# Designing a minibinder against an ABM domain

The target is an ABM domain-containing protein from Aspergillaceae.

Target sequence: MGESQEQLQCAIVYPRAGKADRLKEIMNGIIASMQENEPNALQYQVFFGSRPGGEPIMIVLEKYKNQEALHQHRQNPKLAELRRVATEESLFAHSPEIIPLSMLGQVQRP

Starting binder, 68 residues: QELSEAEFKRLARIVEKFSRIFREKGAEELYDAYAEALKNPDFAAKKKQFLNLLLFKDEEVYELIKGR

The predicted pose of the binder on its target:
Amino acid sequence: MGESQEQLQCAIVYPRAGKADRLKEIMNGIIASMQENEPNALQYQVFFGSRPGGEPIMIVLEKYKNQEALHQHRQNPKLAELRRVATEESLFAHSPEIIPLSMLGQVQRP
Amino acid sequence: QELSEAEFKRLARIVEKFSRIFREKGAEELYDAYAEALKNPDFAAKKKQFLNLLLFKDEEVYELIKGR
Repeated sequence: MGESQEQLQCAIVYPRAGKADRLKEIMNGIIASMQENEPNALQYQVFFGSRPGGEPIMIVLEKYKNQEALHQHRQNPKLAELRRVATEESLFAHSPEIIPLSMLGQVQRP
Repeated sequence: QELSEAEFKRLARIVEKFSRIFREKGAEELYDAYAEALKNPDFAAKKKQFLNLLLFKDEEVYELIKGR
């Protein structure tokens, strides 16, 4: 069953021009909450960058112990806050993309 | 393609409407509402963005309609 298997996903988020700093504030709150409340969220890496045209982009790489841990993450109140504020303050220029991942392989060095 | 602030808010309200329909009326009413919404060409043109936003806001409802 998928519930015992590690869950990998990527979130691709498109901040509206002028909103990236607000999104960073909210994401810092999510990271702090996850550190305290989600011990089975094994990896949560938040990156900000720019697309070739200069548009801001945020990418989150996520690993959860199993499906239950991912389910618990999606119920985090700080994530619910992001959903509300993203609507109220028009934080996104496009709908976020959440993409389940399977690892093909990796290079890992000591 | 970028969504204006008004377009994004409209899409978010539609997602919230579908979430309410499912929780208040159940899956059959959700399926009917989705089929009806797809008849509107403006909504149909934004189907991919709608499904992406639905997954972000309400995974349970997304899973119910993604295969419809």

All structures and outcomes here are computed, with each verdict resting on a predicted interface rather than an assay.

## Helix 3 and the target's H94–S95 loop

The first candidate is Q49E. In the binder's helix 3, Q49 hydrogen-bonds to the target's S95 through both side-chain and backbone atoms. The swap is a predicted improvement on the starting design and becomes the parent sequence. E49 keeps the S95 bonds and also reaches the target's H94, lying against it and forming a hydrogen bond. A carboxylate is a good partner for histidine, and this added contact probably explains the gain.

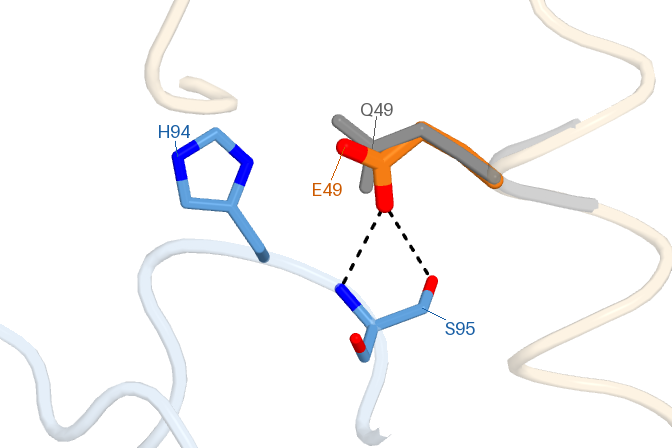
Q49E beside the target's H94 and S95, with the old side chain in gray, the new one in orange and target residues in blue. Here and below, any dashes link polar atoms that lie close in one sampled model; the text follows the consensus of the predictions, so the two can differ.

## Around the target's R74, R83 and T87

Next come A12G, K57F and E59A together. A12, in helix 1, rests on the target's T87; K57, in helix 3, only grazes the target's R83 and T87; and E59, in helix 4, forms a salt bridge with the target's R74. In the prediction, the binder ends up binding far worse. G12 all but loses T87, F57 settles against the target's R83 and F92, and A59 touches R74 without the salt bridge. The binder's E49 also loses the target's H94. Glycine may loosen helix 1, though blame cannot be assigned to one swap.

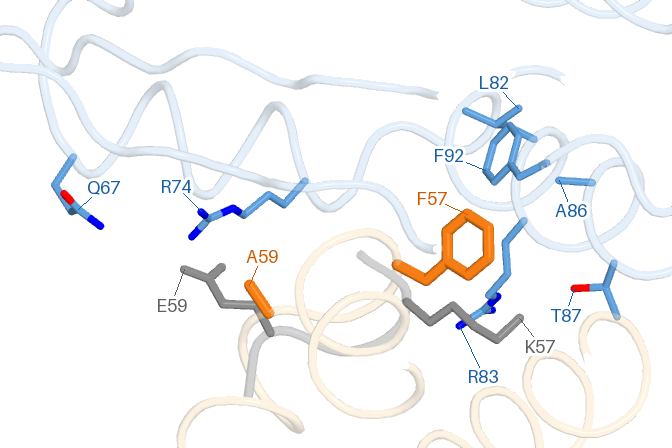
K57F and E59A, with the target's R74, L82, R83, A86, T87 and F92.

Another candidate combines E2P, K48R and K57F. E2, in the binder's opening loop, lies against the target's A93, while K48 brushes the target's E97 and K57 brushes R83 and T87. With these swaps, predicted affinity stays put, as does the parent sequence. P2 only skims the target's A93 and H94, R48 finds no steady partner, and F57 leans on R83. Small gains and losses may be cancelling.

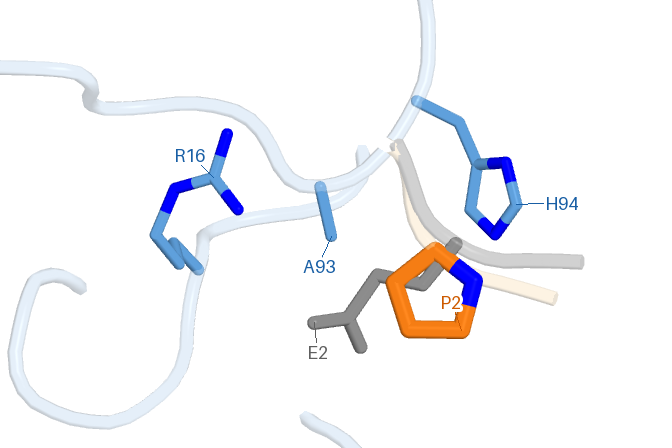
E2P near the target's R16, A93 and H94.

S4T, L55N and K57F follow. S4 hardly meets the target's R16, L55 in helix 3 sits against the target's I98, and K57 has its light contacts with R83 and T87. The takeaway is that predicted binding holds steady, and nothing is carried forward. T4 remains marginal and F57 again leans on R83. N55 hydrogen-bonds to the backbone of I98, so a polar bond to this strand may stand in for leucine's hydrophobic contact.

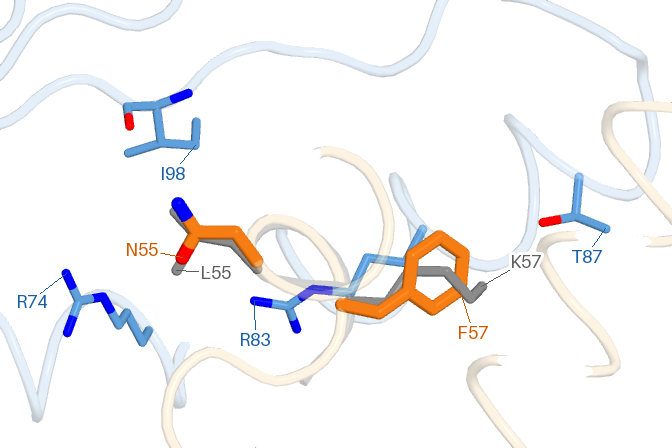
K57F and L55N, with the target's R74, R83, T87 and I98.

A12V, on its own, enlarges the alanine that rests on the target's T87. With it in place, modelled binding is about the same as for the parent sequence, which is retained. V12 meets the same threonine and nothing new, so there seems to be room for the extra methyl groups but no reward.

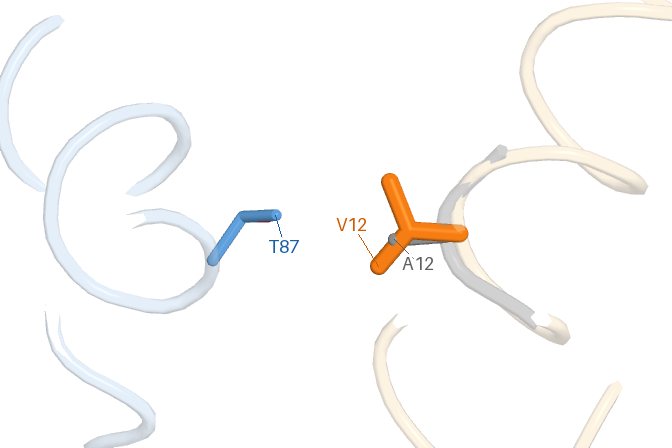
A12V beside the target's T87.

## The target's F92 and its neighbours

The next candidate carries L3Y, E5K and F56L. L3 makes main-chain hydrogen bonds to the target's R16 and A93, and E5 lies against the target's R16 and S90. F56 nestles among the target's L82, R83, F92, P96 and I98, its backbone hydrogen-bonding to R83. Following these swaps, the complex shows severely impaired predicted binding. The binder cannot be placed reliably, so there are no new contacts to read. Leucine may underfill the largely hydrophobic pocket, and K5 would bring a positive charge near R16, but these effects cannot be separated.

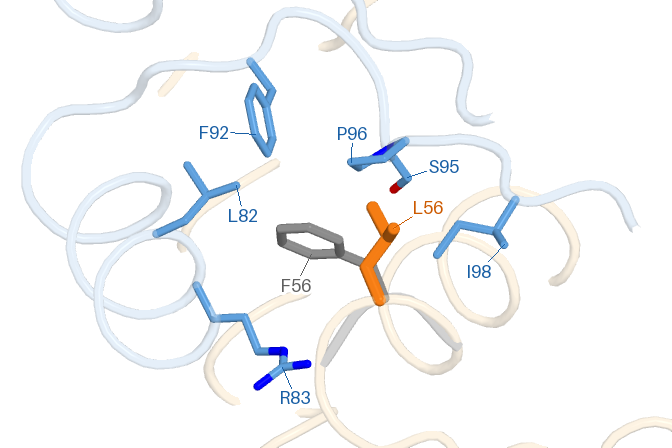
F56L laid onto the parent's pose, among the target's L82, R83, F92, S95, P96 and I98.

E5I, E49I and K57G change the binder's contact with the target's R16 and S90, its hydrogen-bonding partner for H94 and S95, and the lysine near R83 and T87. The set is a large predicted regression from the parent sequence, again with an uncertain binding position. Isoleucine cannot supply E49's side-chain hydrogen bonds, and glycine may weaken helix 3; either could contribute.

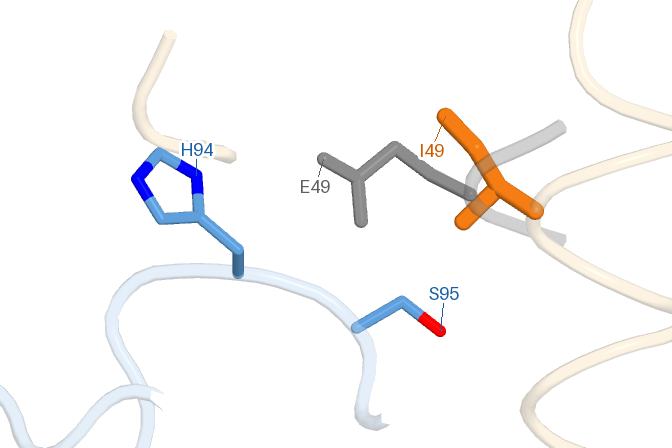
E49I beside the target's H94 and S95.

F8R alone replaces the helix 1 phenylalanine that sits against the target's F92. Here the binder is expected to end up binding far worse, and no dependable arrangement of the complex emerges. This time the loss belongs to one position. Arginine probably cannot replace the aromatic contact, and its charge would be costly to bury there.

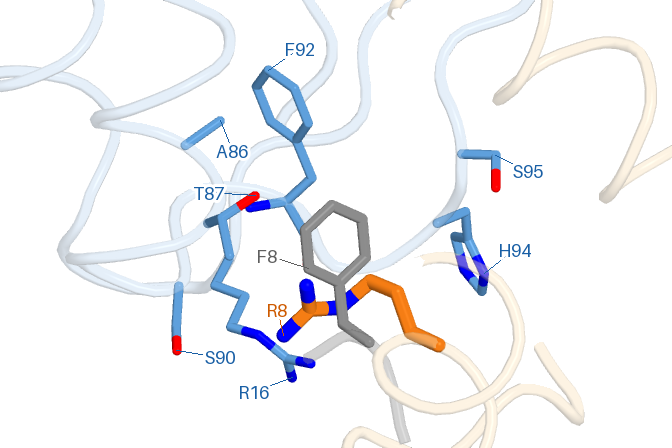
F8R among the target's R16, A86, T87, S90, F92, H94 and S95.

## Along the target's E97–I98 strand

R10E, N52D and L55Y arrive together. R10 has no steady target contact, N52 in helix 3 skims the target's S95, P96 and E97, and L55 rests on I98. Affinity will probably stay put with this set, so the parent sequence stands. E10 still has no partner. Y55 keeps the I98 contact and hydrogen-bonds to the target's R74, and the binder's K48 gains a salt bridge with E97. However, D52 puts a negative charge close to that same glutamate, which may offset the gains.

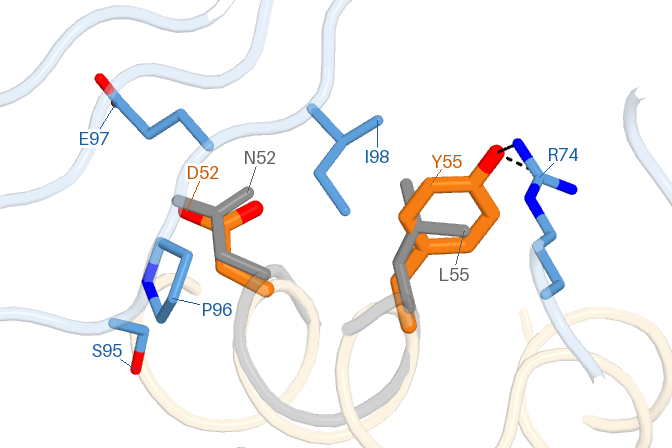
L55Y and N52D, with the target's R74, S95, P96, E97 and I98.

Then E2P, L55N and E59A are combined, at the residues touching the target's A93, I98 and R74 respectively. The takeaway is that predicted binding improves, and this candidate becomes the parent sequence. P2 lightly touches A93 and H94, N55 bonds to the I98 backbone, and A59 stays against R74 with no salt bridge. The binder's N52 now settles onto the target's S95. Helix 3 may be better seated, but the contacts do not fully explain the gain. Each swap has already appeared in a candidate that did not improve, so the credit goes to the combination.

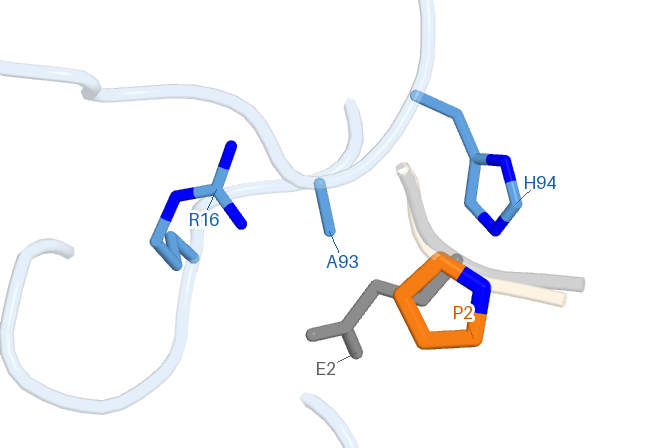
E2P with the target's R16, A93 and H94.

## Helix 3 and the target's loop from R16 to P96

E49Q, N55Y and K57M alter the glutamate bonded to the target's H94 and S95, the asparagine bonded to the I98 backbone, and the lysine grazing R83 and T87. With them in place, predicted binding is weaker than for the parent sequence. Q49 keeps all of E49's contacts, so reaching H94 does not strictly require a charge. Y55 trades the backbone bond for contact with I98 and a hydrogen bond to R74, and M57 stays peripheral. The binder's K9 slips off the target's T87, and N52 off S95, suggesting a poorer fit that cannot be pinned on one swap.

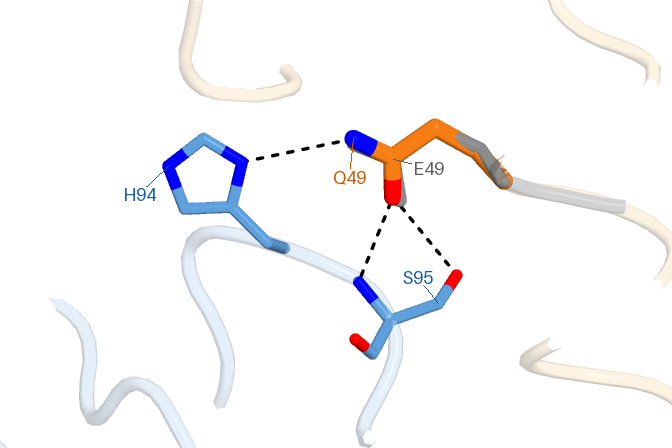
E49Q with the target's H94 and S95.

L53A shortens a helix 3 leucine that only brushes the target's S95 and P96. Following the swap, the modelled complex shows impaired binding. A53 still skims S95, but the binder's E49 no longer lies against the target's H94. Despite its light contact, leucine may help hold its neighbours in position.

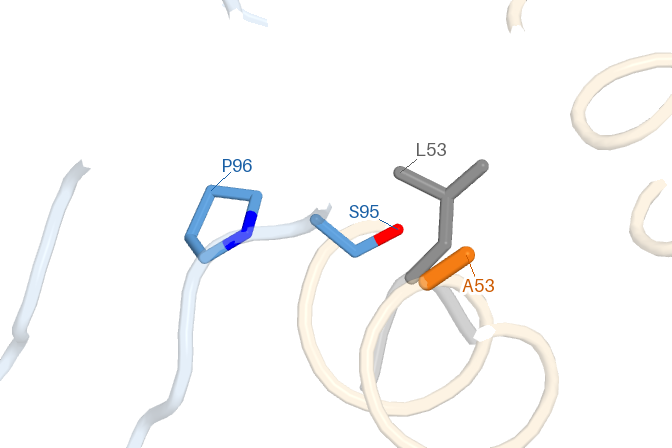
L53A near the target's S95 and P96.

E5M, E49K and N52F come next. E5 touches the target's R16 and S90, E49 bonds to H94 and S95, and N52 rests on S95. Together they give a large predicted regression from the parent sequence, with the binder's placement unresolved. Reversing the charge at 49 and putting a bulky ring at 52 could both disturb the fit around S95, although the swap at 5 may matter too.

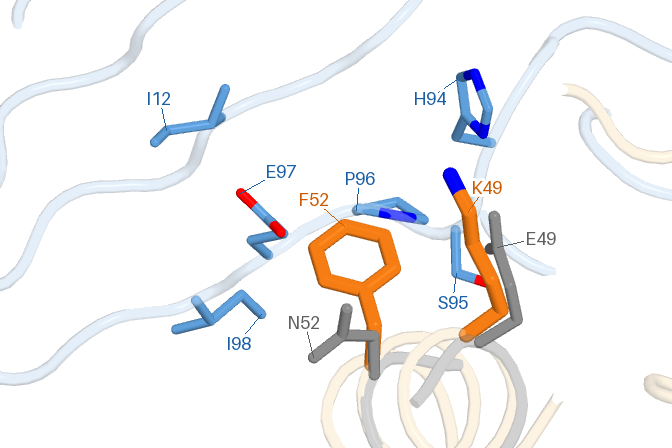
N52F and E49K laid onto the parent's pose, with the target's I12, H94, S95, P96, E97 and I98.

S4T now appears alone, at a loop serine that scarcely reaches the target's R16. The binder is predicted to end up binding about as well as before, and the swap is not kept. T4 is just as marginal, and the binder's K9 loses its contact with the target's T87 at no evident cost. Position 4 probably sits too far out for one methyl group to matter.

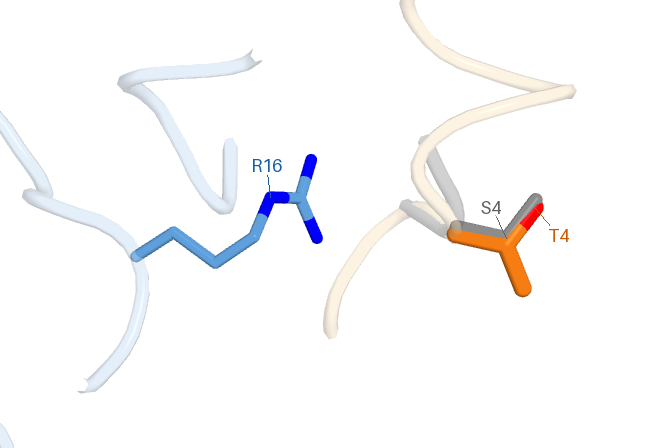
S4T near the target's R16.

E49R changes only the glutamate that engages the target's H94 and S95. With arginine here, affinity will probably decrease. R49 retains just its main-chain bond to S95, and the binder's N52 loses S95 as well. The long, positive side chain cannot accept hydrogen bonds as glutamate or glutamine can, which likely explains the loss.

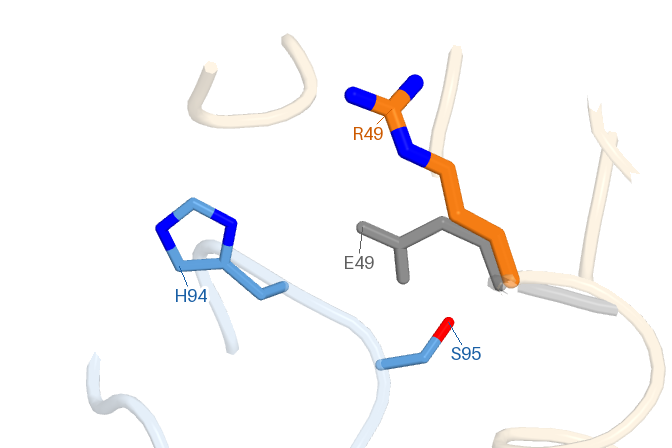
E49R beside the target's H94 and S95.

F8Y, N52V and L53N make up another candidate. In this parent sequence F8 meets the target's T87 and F92, N52 rests on S95, and L53 skims S95 and P96. The upshot is that predicted binding deteriorates. Y8 keeps both contacts, V52 touches S95 and the target's E97, and N53 hydrogen-bonds to S95. Yet the binder's E49 loses H94 and its main-chain bond to S95, so the new contacts may come at the expense of more useful ones.

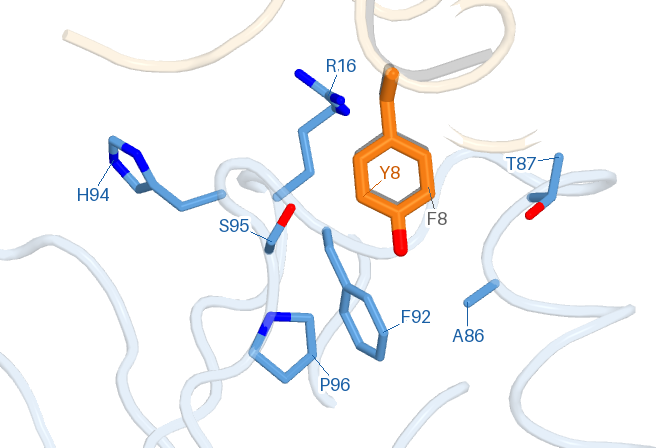
F8Y among the target's R16, A86, T87, F92, H94, S95 and P96.

## The target's I98 backbone

N55S shortens the asparagine that hydrogen-bonds to the backbone of the target's I98. With it in place, computed binding is weaker than for the parent sequence. S55 hardly reaches I98, and the binder's E49 and N52 sit less snugly against the target's H94 and S95. Serine seems too short either to make asparagine's bond or to cover I98 as leucine and tyrosine do.

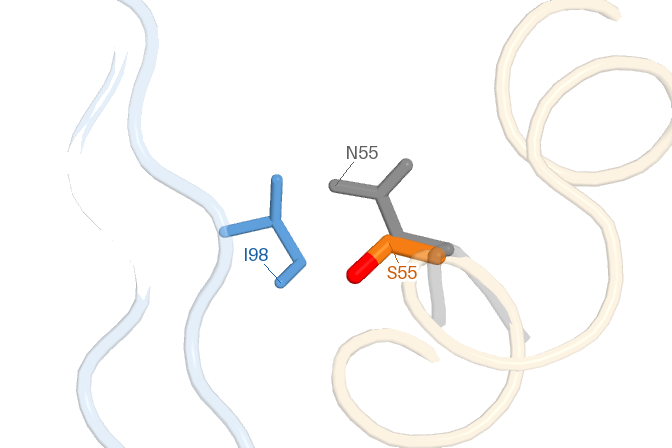
N55S beside the target's I98.

## What this target wants

The best design carries Q49E together with E2P, L55N and E59A. It is predicted to bind far better than the starting design, with a confidently modelled interface.

Its sequence: QPLSEAEFKRLARIVEKFSRIFREKGAEELYDAYAEALKNPDFAAKKKEFLNLLNFKDAEVYELIKGR

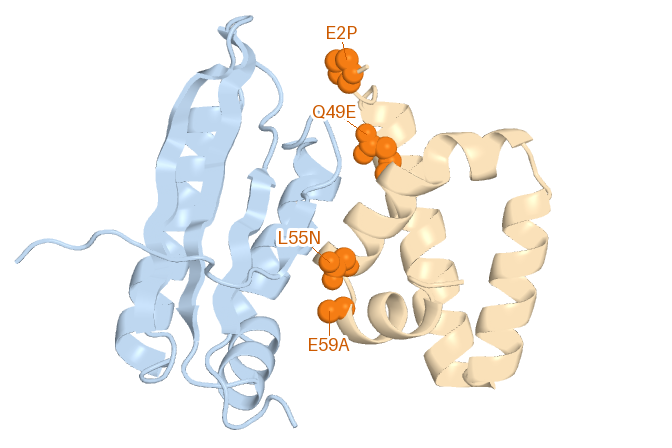
The final complex, with the target in pale blue, the binder in pale orange and the side chains that differ from the start as orange spheres.

The predictions favor a hydrophobic centre built on two binder phenylalanines. F8 meets the target's T87 and F92, while F56 sits among L82, R83, F92, P96 and I98. The evidence is direct for F8, where arginine is very damaging; F56 is changed only alongside other swaps.

Beside that centre, they favor a hydrogen-bond acceptor at binder position 49, preferably glutamate, facing the target's H94 and S95, with N52 and L53 supporting it. Position 55 needs enough length to reach the target's I98, and the best design uses asparagine to bond to its backbone.

At the edges, the binder's L3 holds the target's R16 and A93 through its main chain, E5 lies against R16 and S90, and K48 pairs with E97. Alanine or valine at binder position 12 suits the target's T87, position 4 accepts serine or threonine, and the salt bridge from position 59 to the target's R74 is dispensable in the best design.

The single swaps argue against arginine at binder positions 8 and 49, alanine at 53 and serine at 55. Glycine in the contacting helices and replacements for E5 also call for caution, although they appear only in combinations, all predicted to bind far worse.